A minibinder for a bacterial CENP-V/GFA domain-containing protein

The target is a bacterial CENP-V/GFA domain-containing protein: MTKNTGGCFCGAVRYEVSAPLTAVTYCHCSKCRKWHGHVGAYAAVDRDGFRLTAEHGLKWHTVSPTVRRGFCVECGSSVLFDEAPSAKMSICAGTLESPTGIREKAHIYLGSKGDYYDITPGLVEYDTFPGK

The starting minibinder is: GLELFGDEDEEEAEKKFAKYAKKWLKKNGIEPSPERIQALVNLLIIIRAFYKNEEIKKNAKIRSDWLNHLGNEIVEKGLLTKEEIKKFLKEILQ

Predicted starting complex, target first:
Amino acid sequence: MTKNTGGCFCGAVRYEVSAPLTAVTYCHCSKCRKWHGHVGAYAAVDRDGFRLTAEHGLKWHTVSPTVRRGFCVECGSSVLFDEAPSAKMSICAGTLESPTGIREKAHIYLGSKGDYYDITPGLVEYDTFPGK
Amino acid sequence: GLELFGDEDEEEAEKKFAKYAKKWLKKNGIEPSPERIQALVNLLIIIRAFYKNEEIKKNAKIRSDWLNHLGNEIVEKGLLTKEEIKKFLKEILQ
Repeated sequence: MTKNTGGCFCGAVRYEVSAPLTAVTYCHCSKCRKWHGHVGAYAAVDRDGFRLTAEHGLKWHTVSPTVRRGFCVECGSSVLFDEAPSAKMSICAGTLESPTGIREKAHIYLGSKGDYYDITPGLVEYDTFPGK
Repeated sequence: GLELFGDEDEEEAEKKFAKYAKKWLKKNGIEPSPERIQALVNLLIIIRAFYKNEEIKKNAKIRSDWLNHLGNEIVEKGLLTKEEIKKFLKEILQ
């Protein structure tokens, strides 16, 4: 049973989610800020619960041998974040259709935060990443 | 072979991978340019990463998707042929 859907701005990349999404984590690292034009906002789902339903616009940018970012070549939307050590697919939260059923939880890599903005208090804060 | 993958830290593993990659290129009559060495090292890095997560280790589709992804980029850059990459991977995963 599909629980969520989403995709890029133009529809050339679309997906269905059939398993629970995590809460949203904001990544403040410099690579995310350069890629997104601000912080990255991610939810994740077990790969068995993630399915592309349109992928003709999908292109992967290789960040490292174990990390790639999925985006739409037609409209430029950043849609996916894929890291090989993870059994989950990460989804750029802004590409999810409303209602999403999820909320924000945490900030990571605050030690590398940009200087042009403040963050809302109340979420879990990490300088880098949750240890252990 | 799989003996190439141990518990050493990332930096030490990558030094070992570079030596293996350079040797393999020479053995196969391929100029061991820095770019080609790094391309093969990247394949070894992703394979090493597969075996650090039990869910990934068990999921052949995820492993295949990643290897095809990196392999296609190597071919698109003109660094190695599809056949050369397949030969390399066969020798590593045997």

All structures and outcomes here are computed predictions, not measurements.

The first design mutates the binder with Ala49Asn and Trp66Asn, and its predicted affinity falls sharply. No reliable pose emerges. In the starting binder, Trp66 rests against target Thr66, Val67, Arg68, Asp82 and Ala84, while Ala49 only grazes target Thr66. Losing the broad ring is the likelier cause, though the mutations are not separated.

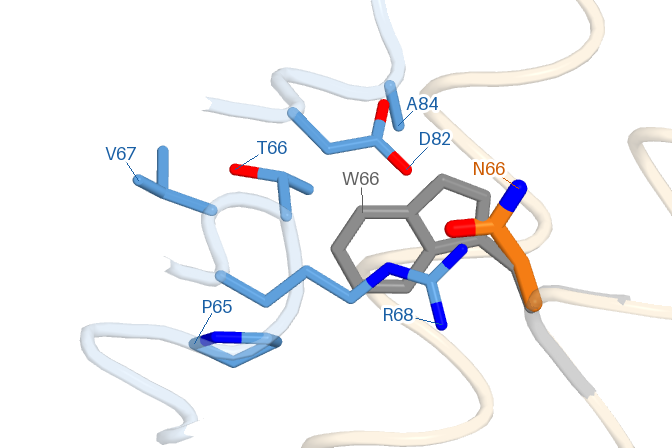
Trp66Asn overlaid on the starting pose near target Thr66, Arg68 and Asp82, with the old side chain gray, the new one orange and target residues blue. Dashes in these pictures mark polar contacts in a single prediction; the text follows the consensus of the predictions, so the two can differ.

With Trp66Val alone, the predicted verdict is severe impairment. Again the binder cannot be placed with confidence. Valine is hydrophobic but small, so this position in helix 4 appears to need tryptophan's size and flat shape as well.

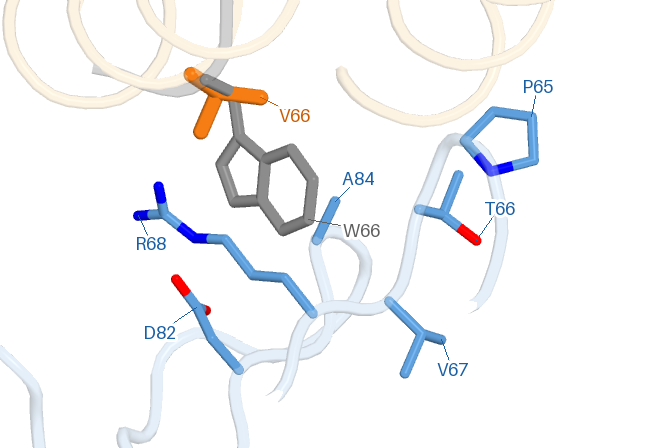
Trp66Val overlaid on the starting pose, beside target Val67, Arg68 and Asp82.

Asn53Ser and His69Asn together yield a tighter predicted binder. Binder Ser53 still touches target Pro85 but drops the hydrogen bond to its backbone. Binder Asn69 keeps target Trp60 while giving up Arg68 and a hydrogen bond to Thr62. Those losses hardly explain a gain, though binder Ile56 now reaches target Ala84, perhaps because smaller side chains let the binder settle differently. This design becomes the parent sequence, on which further mutations are made until something beats it.

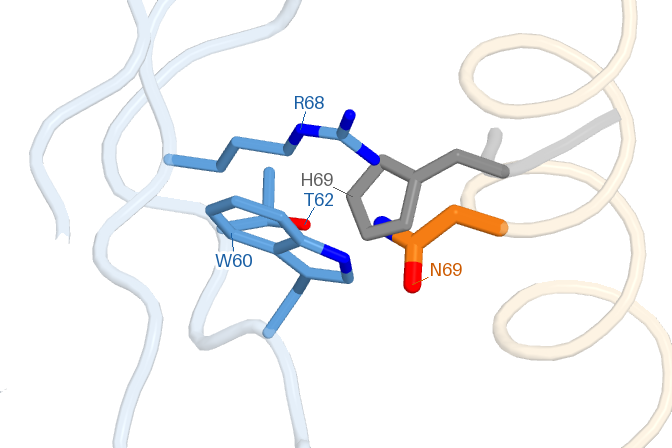
His69Asn beside target Trp60, Thr62 and Arg68.

Following Asp65Tyr and Trp66Ser, the target is predicted to be bound far worse than by the parent sequence. The pair removes both binder Asp65's salt bridge to target Arg68 and the tryptophan's packing, leaving no convincing complex.

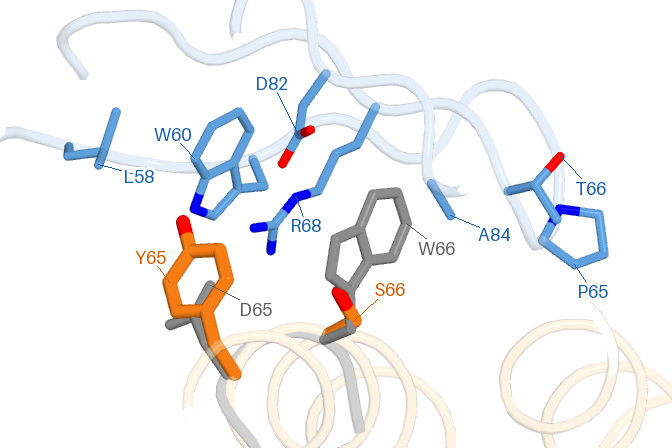
Asp65Tyr and Trp66Ser overlaid on the parent pose, near target Trp60, Arg68 and Asp82.

Here's the takeaway for Asn42Asp with Trp66His: predicted binding deteriorates. Binder Asp42 stays on target Pro65. Binder His66 touches target Arg68 and Ala84 and hydrogen bonds to Asp82, but misses Thr66 and Val67, and neighboring contacts shift. The smaller ring seems to do only part of tryptophan's job.

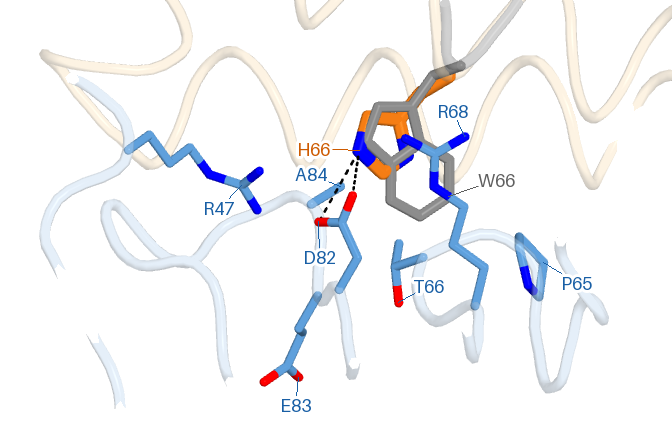
Trp66His among target Thr66, Arg68, Asp82 and Ala84.

Judged against the parent sequence, Ala49Met with Lys58Tyr confers greatly diminished predicted binding. The pose becomes uncertain. Binder Lys58 has no stable target contact to lose, whereas Ala49 skims target Thr66, Ala84 and Pro85, a gap that may be too narrow for methionine.

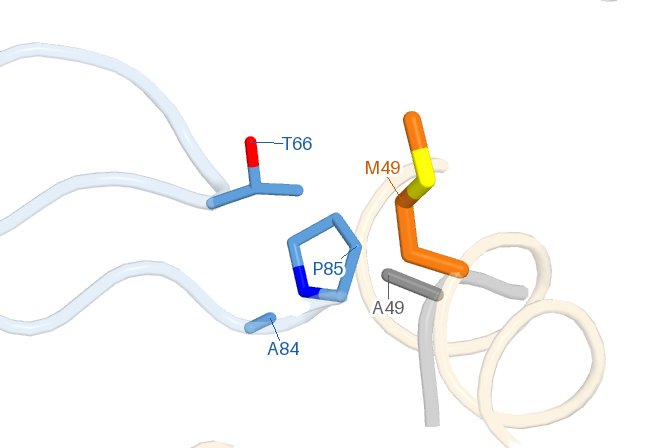
Ala49Met facing target Thr66, Ala84 and Pro85.

The design with Asn42Trp and Lys58Arg has lower predicted affinity. Binder Trp42 spreads from target Pro65 onto Thr62 and Ser64, while binder position 58 remains out of steady contact. Touching more surface is not automatically better, and the contacts leave this decline unexplained.

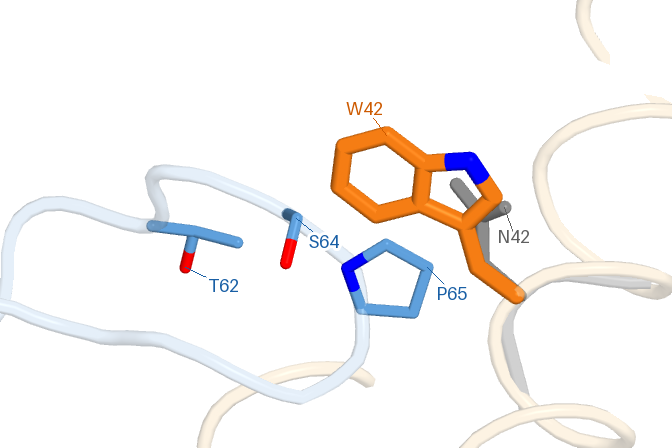
Asn42Trp beside target Thr62, Ser64 and Pro65.

If Asn42Asp and Leu44Tyr are introduced, the prediction is impaired binding. Binder position 42 keeps target Pro65, and neither side chain at binder position 44 engages the target steadily. Binder Leu2 even gains contact with target Tyr42, Phe81 and Ile108, so the cause is unclear.

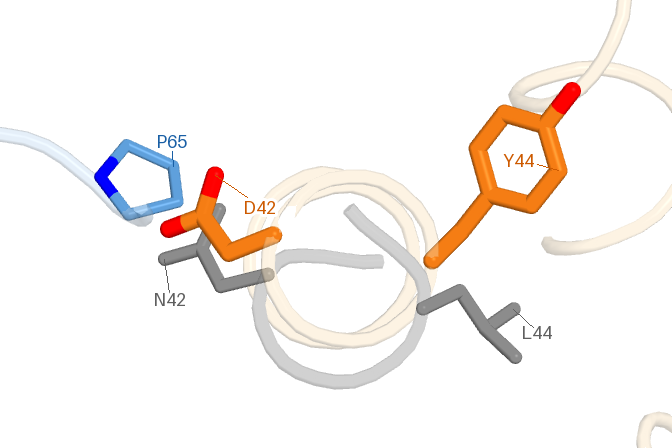
Asn42Asp and Leu44Tyr with target Pro65.

Asn42Lys and Lys58Tyr yield a much looser predicted binder. No dependable pose remains to show whether binder position 42 still meets target Pro65. Lys58Tyr also accompanies Ala49Met above, so the tyrosine could be responsible in both designs, despite replacing a residue with no steady contact.

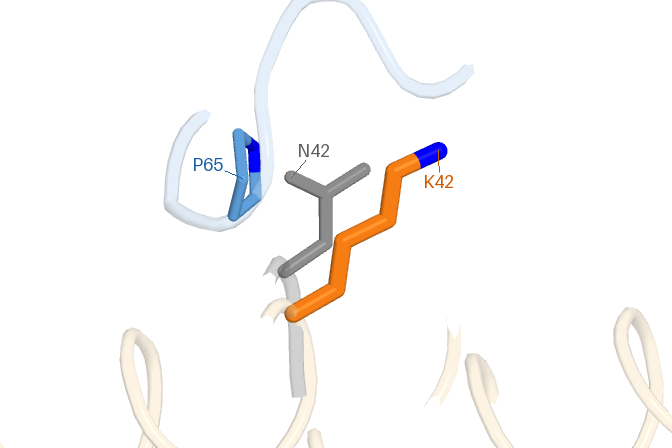
Asn42Lys next to target Pro65.

After Ile46His, Asp65Leu, Trp66Ser and Leu70Phe, expected binding is far worse than the parent sequence's. The complex is poorly defined. In the parent, binder Ile46 lies against target Thr66, and binder Leu70 brushes target Thr62 and Pro65. Both changes may matter, but removing the tryptophan and the adjacent salt bridge probably suffices.

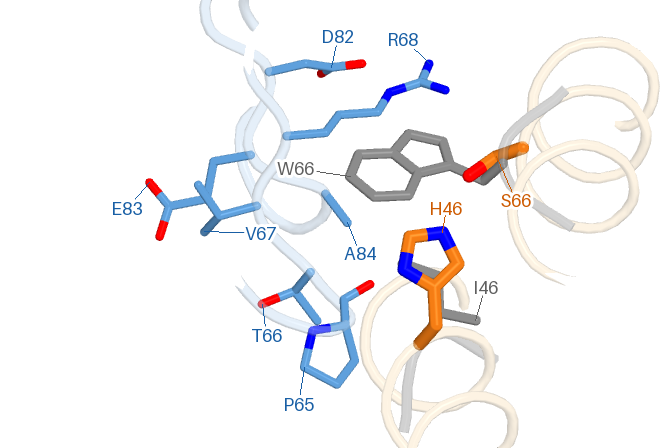
Trp66Ser and Ile46His overlaid on the parent pose, near target Thr66, Arg68 and Asp82.

The takeaway for Ser53Thr is that predicted binding holds about steady. This binder loop residue trades packing on target Pro85 for a hydrogen bond to its backbone and contact with target Ala87. The exchange appears even, and the parent sequence keeps serine.

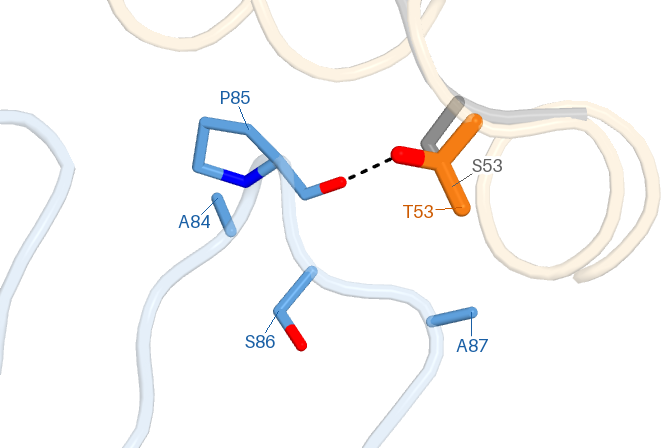
Ser53Thr along target Ala84, Pro85, Ser86 and Ala87.

Compared with the parent sequence, Ala49Arg with Trp66Ser gives much weaker predicted binding. There is no trustworthy pose. A long, charged side chain enters a seemingly tight space just as the binder loses its broadest contact, and either could hurt.

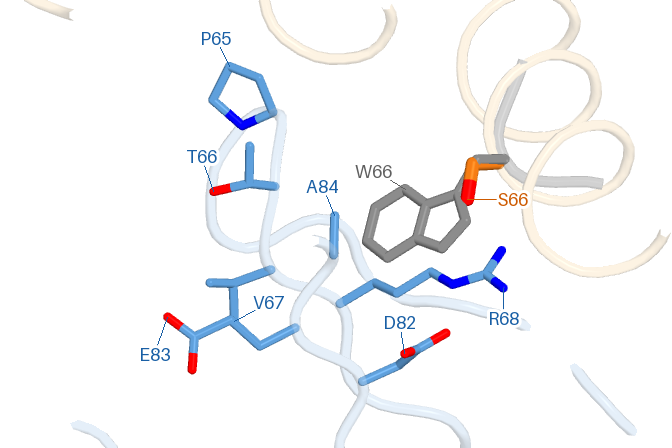
Trp66Ser overlaid on the parent pose, beside target Thr66, Arg68 and Asp82.

Predicted affinity decreases for the design combining Asn42Asp, Ile46His, Ile56Phe and Asn69Thr. Binder Asp42 and Phe56 keep their predecessors' partners. Binder His46 swaps packing on target Thr66 for a hydrogen bond to the Pro65 backbone, and binder Thr69 leaves target Trp60 to hydrogen bond with Arg68. Polar groups must shed water to pair up, so these bonds may not repay the lost packing.

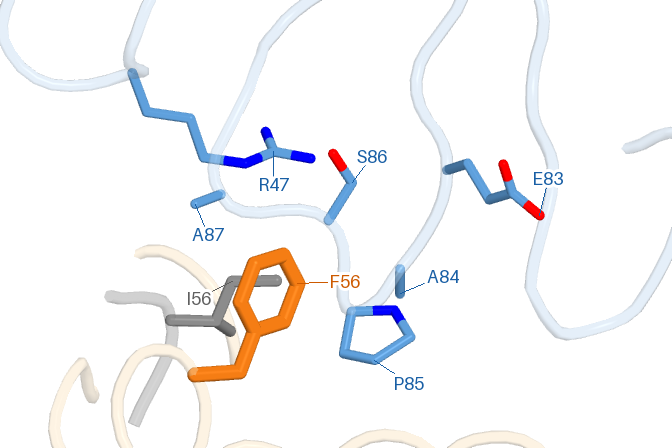
Ile56Phe against target Arg47, Ala84 and Pro85.

With Asn42Ile, Ile56Thr, Asn59Asp and Leu70Ile, the computed verdict is impairment. Binder Thr56 exchanges packing on target Arg47, Ala84 and Pro85 for an Ala87 contact and a hydrogen bond to Pro85's backbone. Contacts at the other mutated positions change little. Despite some gains elsewhere, binder Ile46 loses target Thr66 and binder Asn69 loses target Trp60, suggesting a less favorable seating.

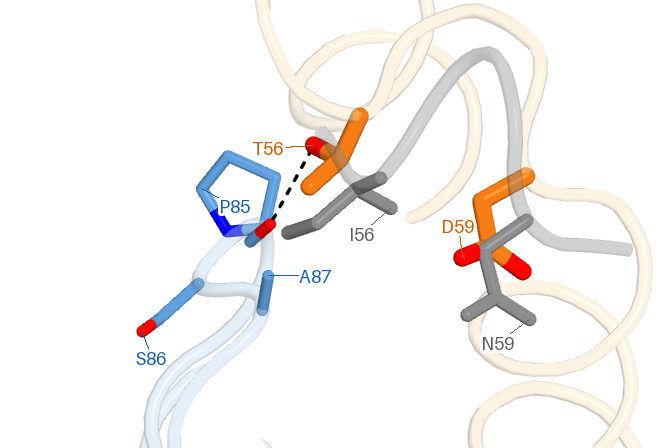
Ile56Thr and Asn59Asp near target Pro85, Ser86 and Ala87, with the parent binder overlaid on the new pose.

Ile46Leu alone yields a tighter predicted binder. Leucine still meets target Thr66, while binder Ala49, Phe50 and Trp66 gain packing on target Thr66, Ala84 and Glu83, respectively. Moving the side chain's branch one carbon outward may let helix 2 nestle closer. This becomes the parent sequence.

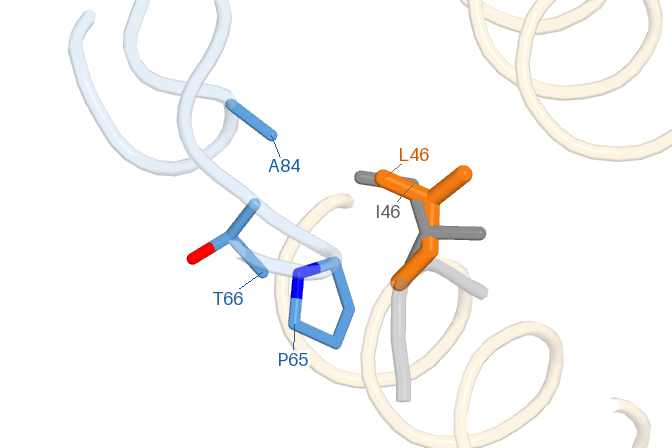
Ile46Leu beside target Pro65, Thr66 and Ala84.

Following Asn42Asp and Glu73His, the target is predicted to be bound better than by the parent sequence. Binder His73 replaces a hydrogen bond to target Thr62 with packing, and binder Leu70 joins Asp42 on target Pro65. Asn42Asp also occurs in poorer designs, making histidine the more plausible contributor, though neither is tested alone. Both carry forward.

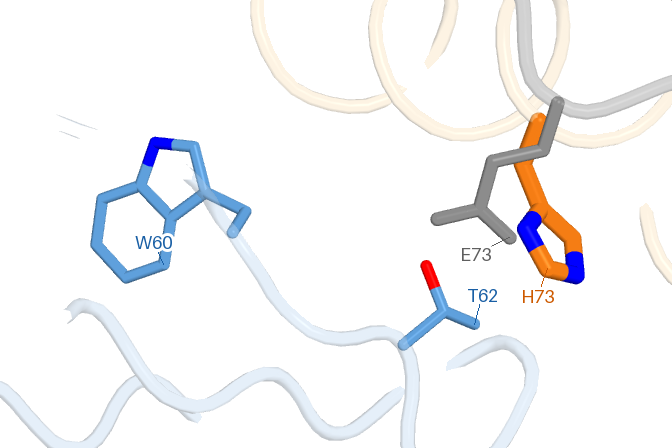
Glu73His near target Trp60 and Thr62.

For Arg36Asn, Glu55Thr, Lys57Ala and Ala60Pro, the takeaway is that predicted binding improves. Binder Glu55 sits near target Asp48, another negative charge. Neutral Thr55 keeps the contact with target Ala87 and adds target Arg47. Relieved repulsion is a reasonable explanation, although the other mutations, which lack steady target contacts, could act indirectly. All four enter the parent sequence.

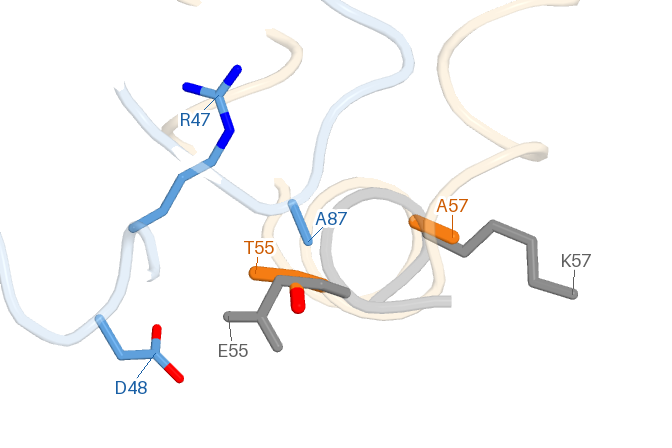
Glu55Thr and Lys57Ala with target Arg47, Asp48 and Ala87.

Against that parent sequence, Ile45Phe, Leu46Ile, Lys52Arg and Ser53Ala confer sharply diminished predicted binding. No clear pose survives. All the replaced residues touch target loops: binder Ile45 on Pro65, binder Leu46 on Thr66, and binder Lys52 and Ser53 on Pro85. Undoing the leucine probably costs something, and phenylalanine may crowd the proline, but their shares cannot be separated.

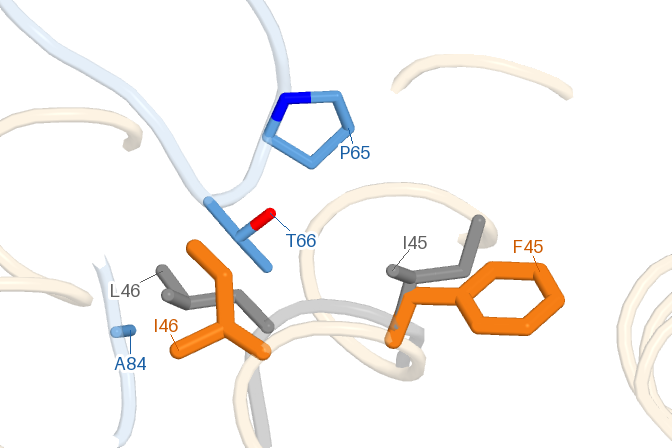
Leu46Ile and Ile45Phe beside target Pro65, Thr66 and Ala84.

The design with Leu46Ile, Ser53Asn, Asn69His and His73Glu has decreased predicted affinity. These mutations restore starting residues. Binder His69 and Glu73 hydrogen bond to target Thr62, and His69 also to target Arg68. However, binder Thr55 and Ile56 lose target Arg47, and Ile56 loses target Ala84. Even with new contacts on target Pro85 and Ala87, the hydrogen bonds apparently fail to compensate.

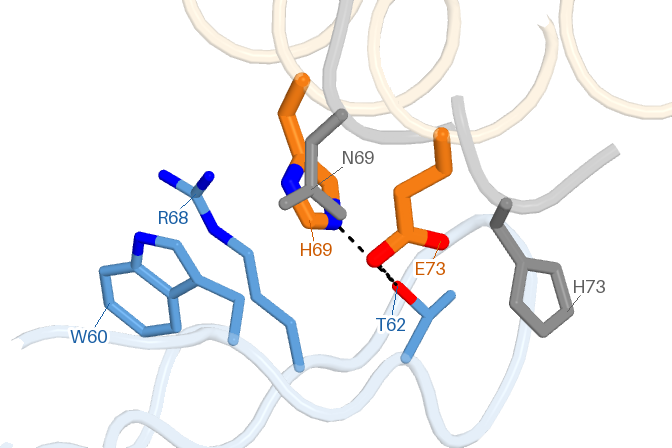
Asn69His and His73Glu facing target Trp60, Thr62 and Arg68.

The best design overall carries Arg36Asn, Asn42Asp, Ile46Leu, Asn53Ser, Glu55Thr, Lys57Ala, Ala60Pro, His69Asn and Glu73His. It has a confidently modelled interface and is predicted to bind far better than the start.

Its sequence is: GLELFGDEDEEEAEKKFAKYAKKWLKKNGIEPSPENIQALVDLLILIRAFYKSETIAKNPKIRSDWLNNLGNHIVEKGLLTKEEIKKFLKEILQ

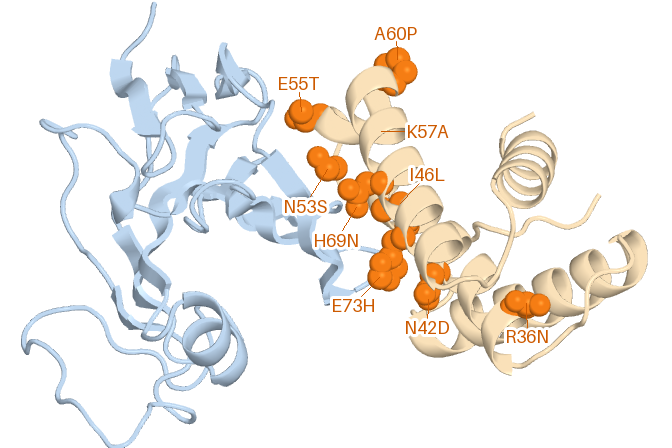
The final complex, with the target pale blue, the binder pale orange and side chains that differ from the start as orange spheres.

Above all, the predictions favor tryptophan at binder position 66, spanning the target's Thr66 to Arg68 and Asp82 to Ala84 segments, with binder Asp65 alongside to pair with target Arg68. Every design that replaces this tryptophan fares worse.

Around that anchor, they favor snug packing on the target loops bearing Pro65 and Pro85. On the binder, leucine beats isoleucine at 46, serine and threonine serve about equally at 53, and the best design retains hydrophobic Ile45 and Ile56 and small Ala49. Binder Thr55 near target Asp48, binder Asn69 on target Trp60 and binder His73 on target Thr62 also look favorable, though their support comes from combined mutations.

The predictions argue, more tentatively, against bulk at binder position 49, negative charge at 55, tyrosine at 58, and trading away packing at 46, 56 or 69 simply to gain a hydrogen bond.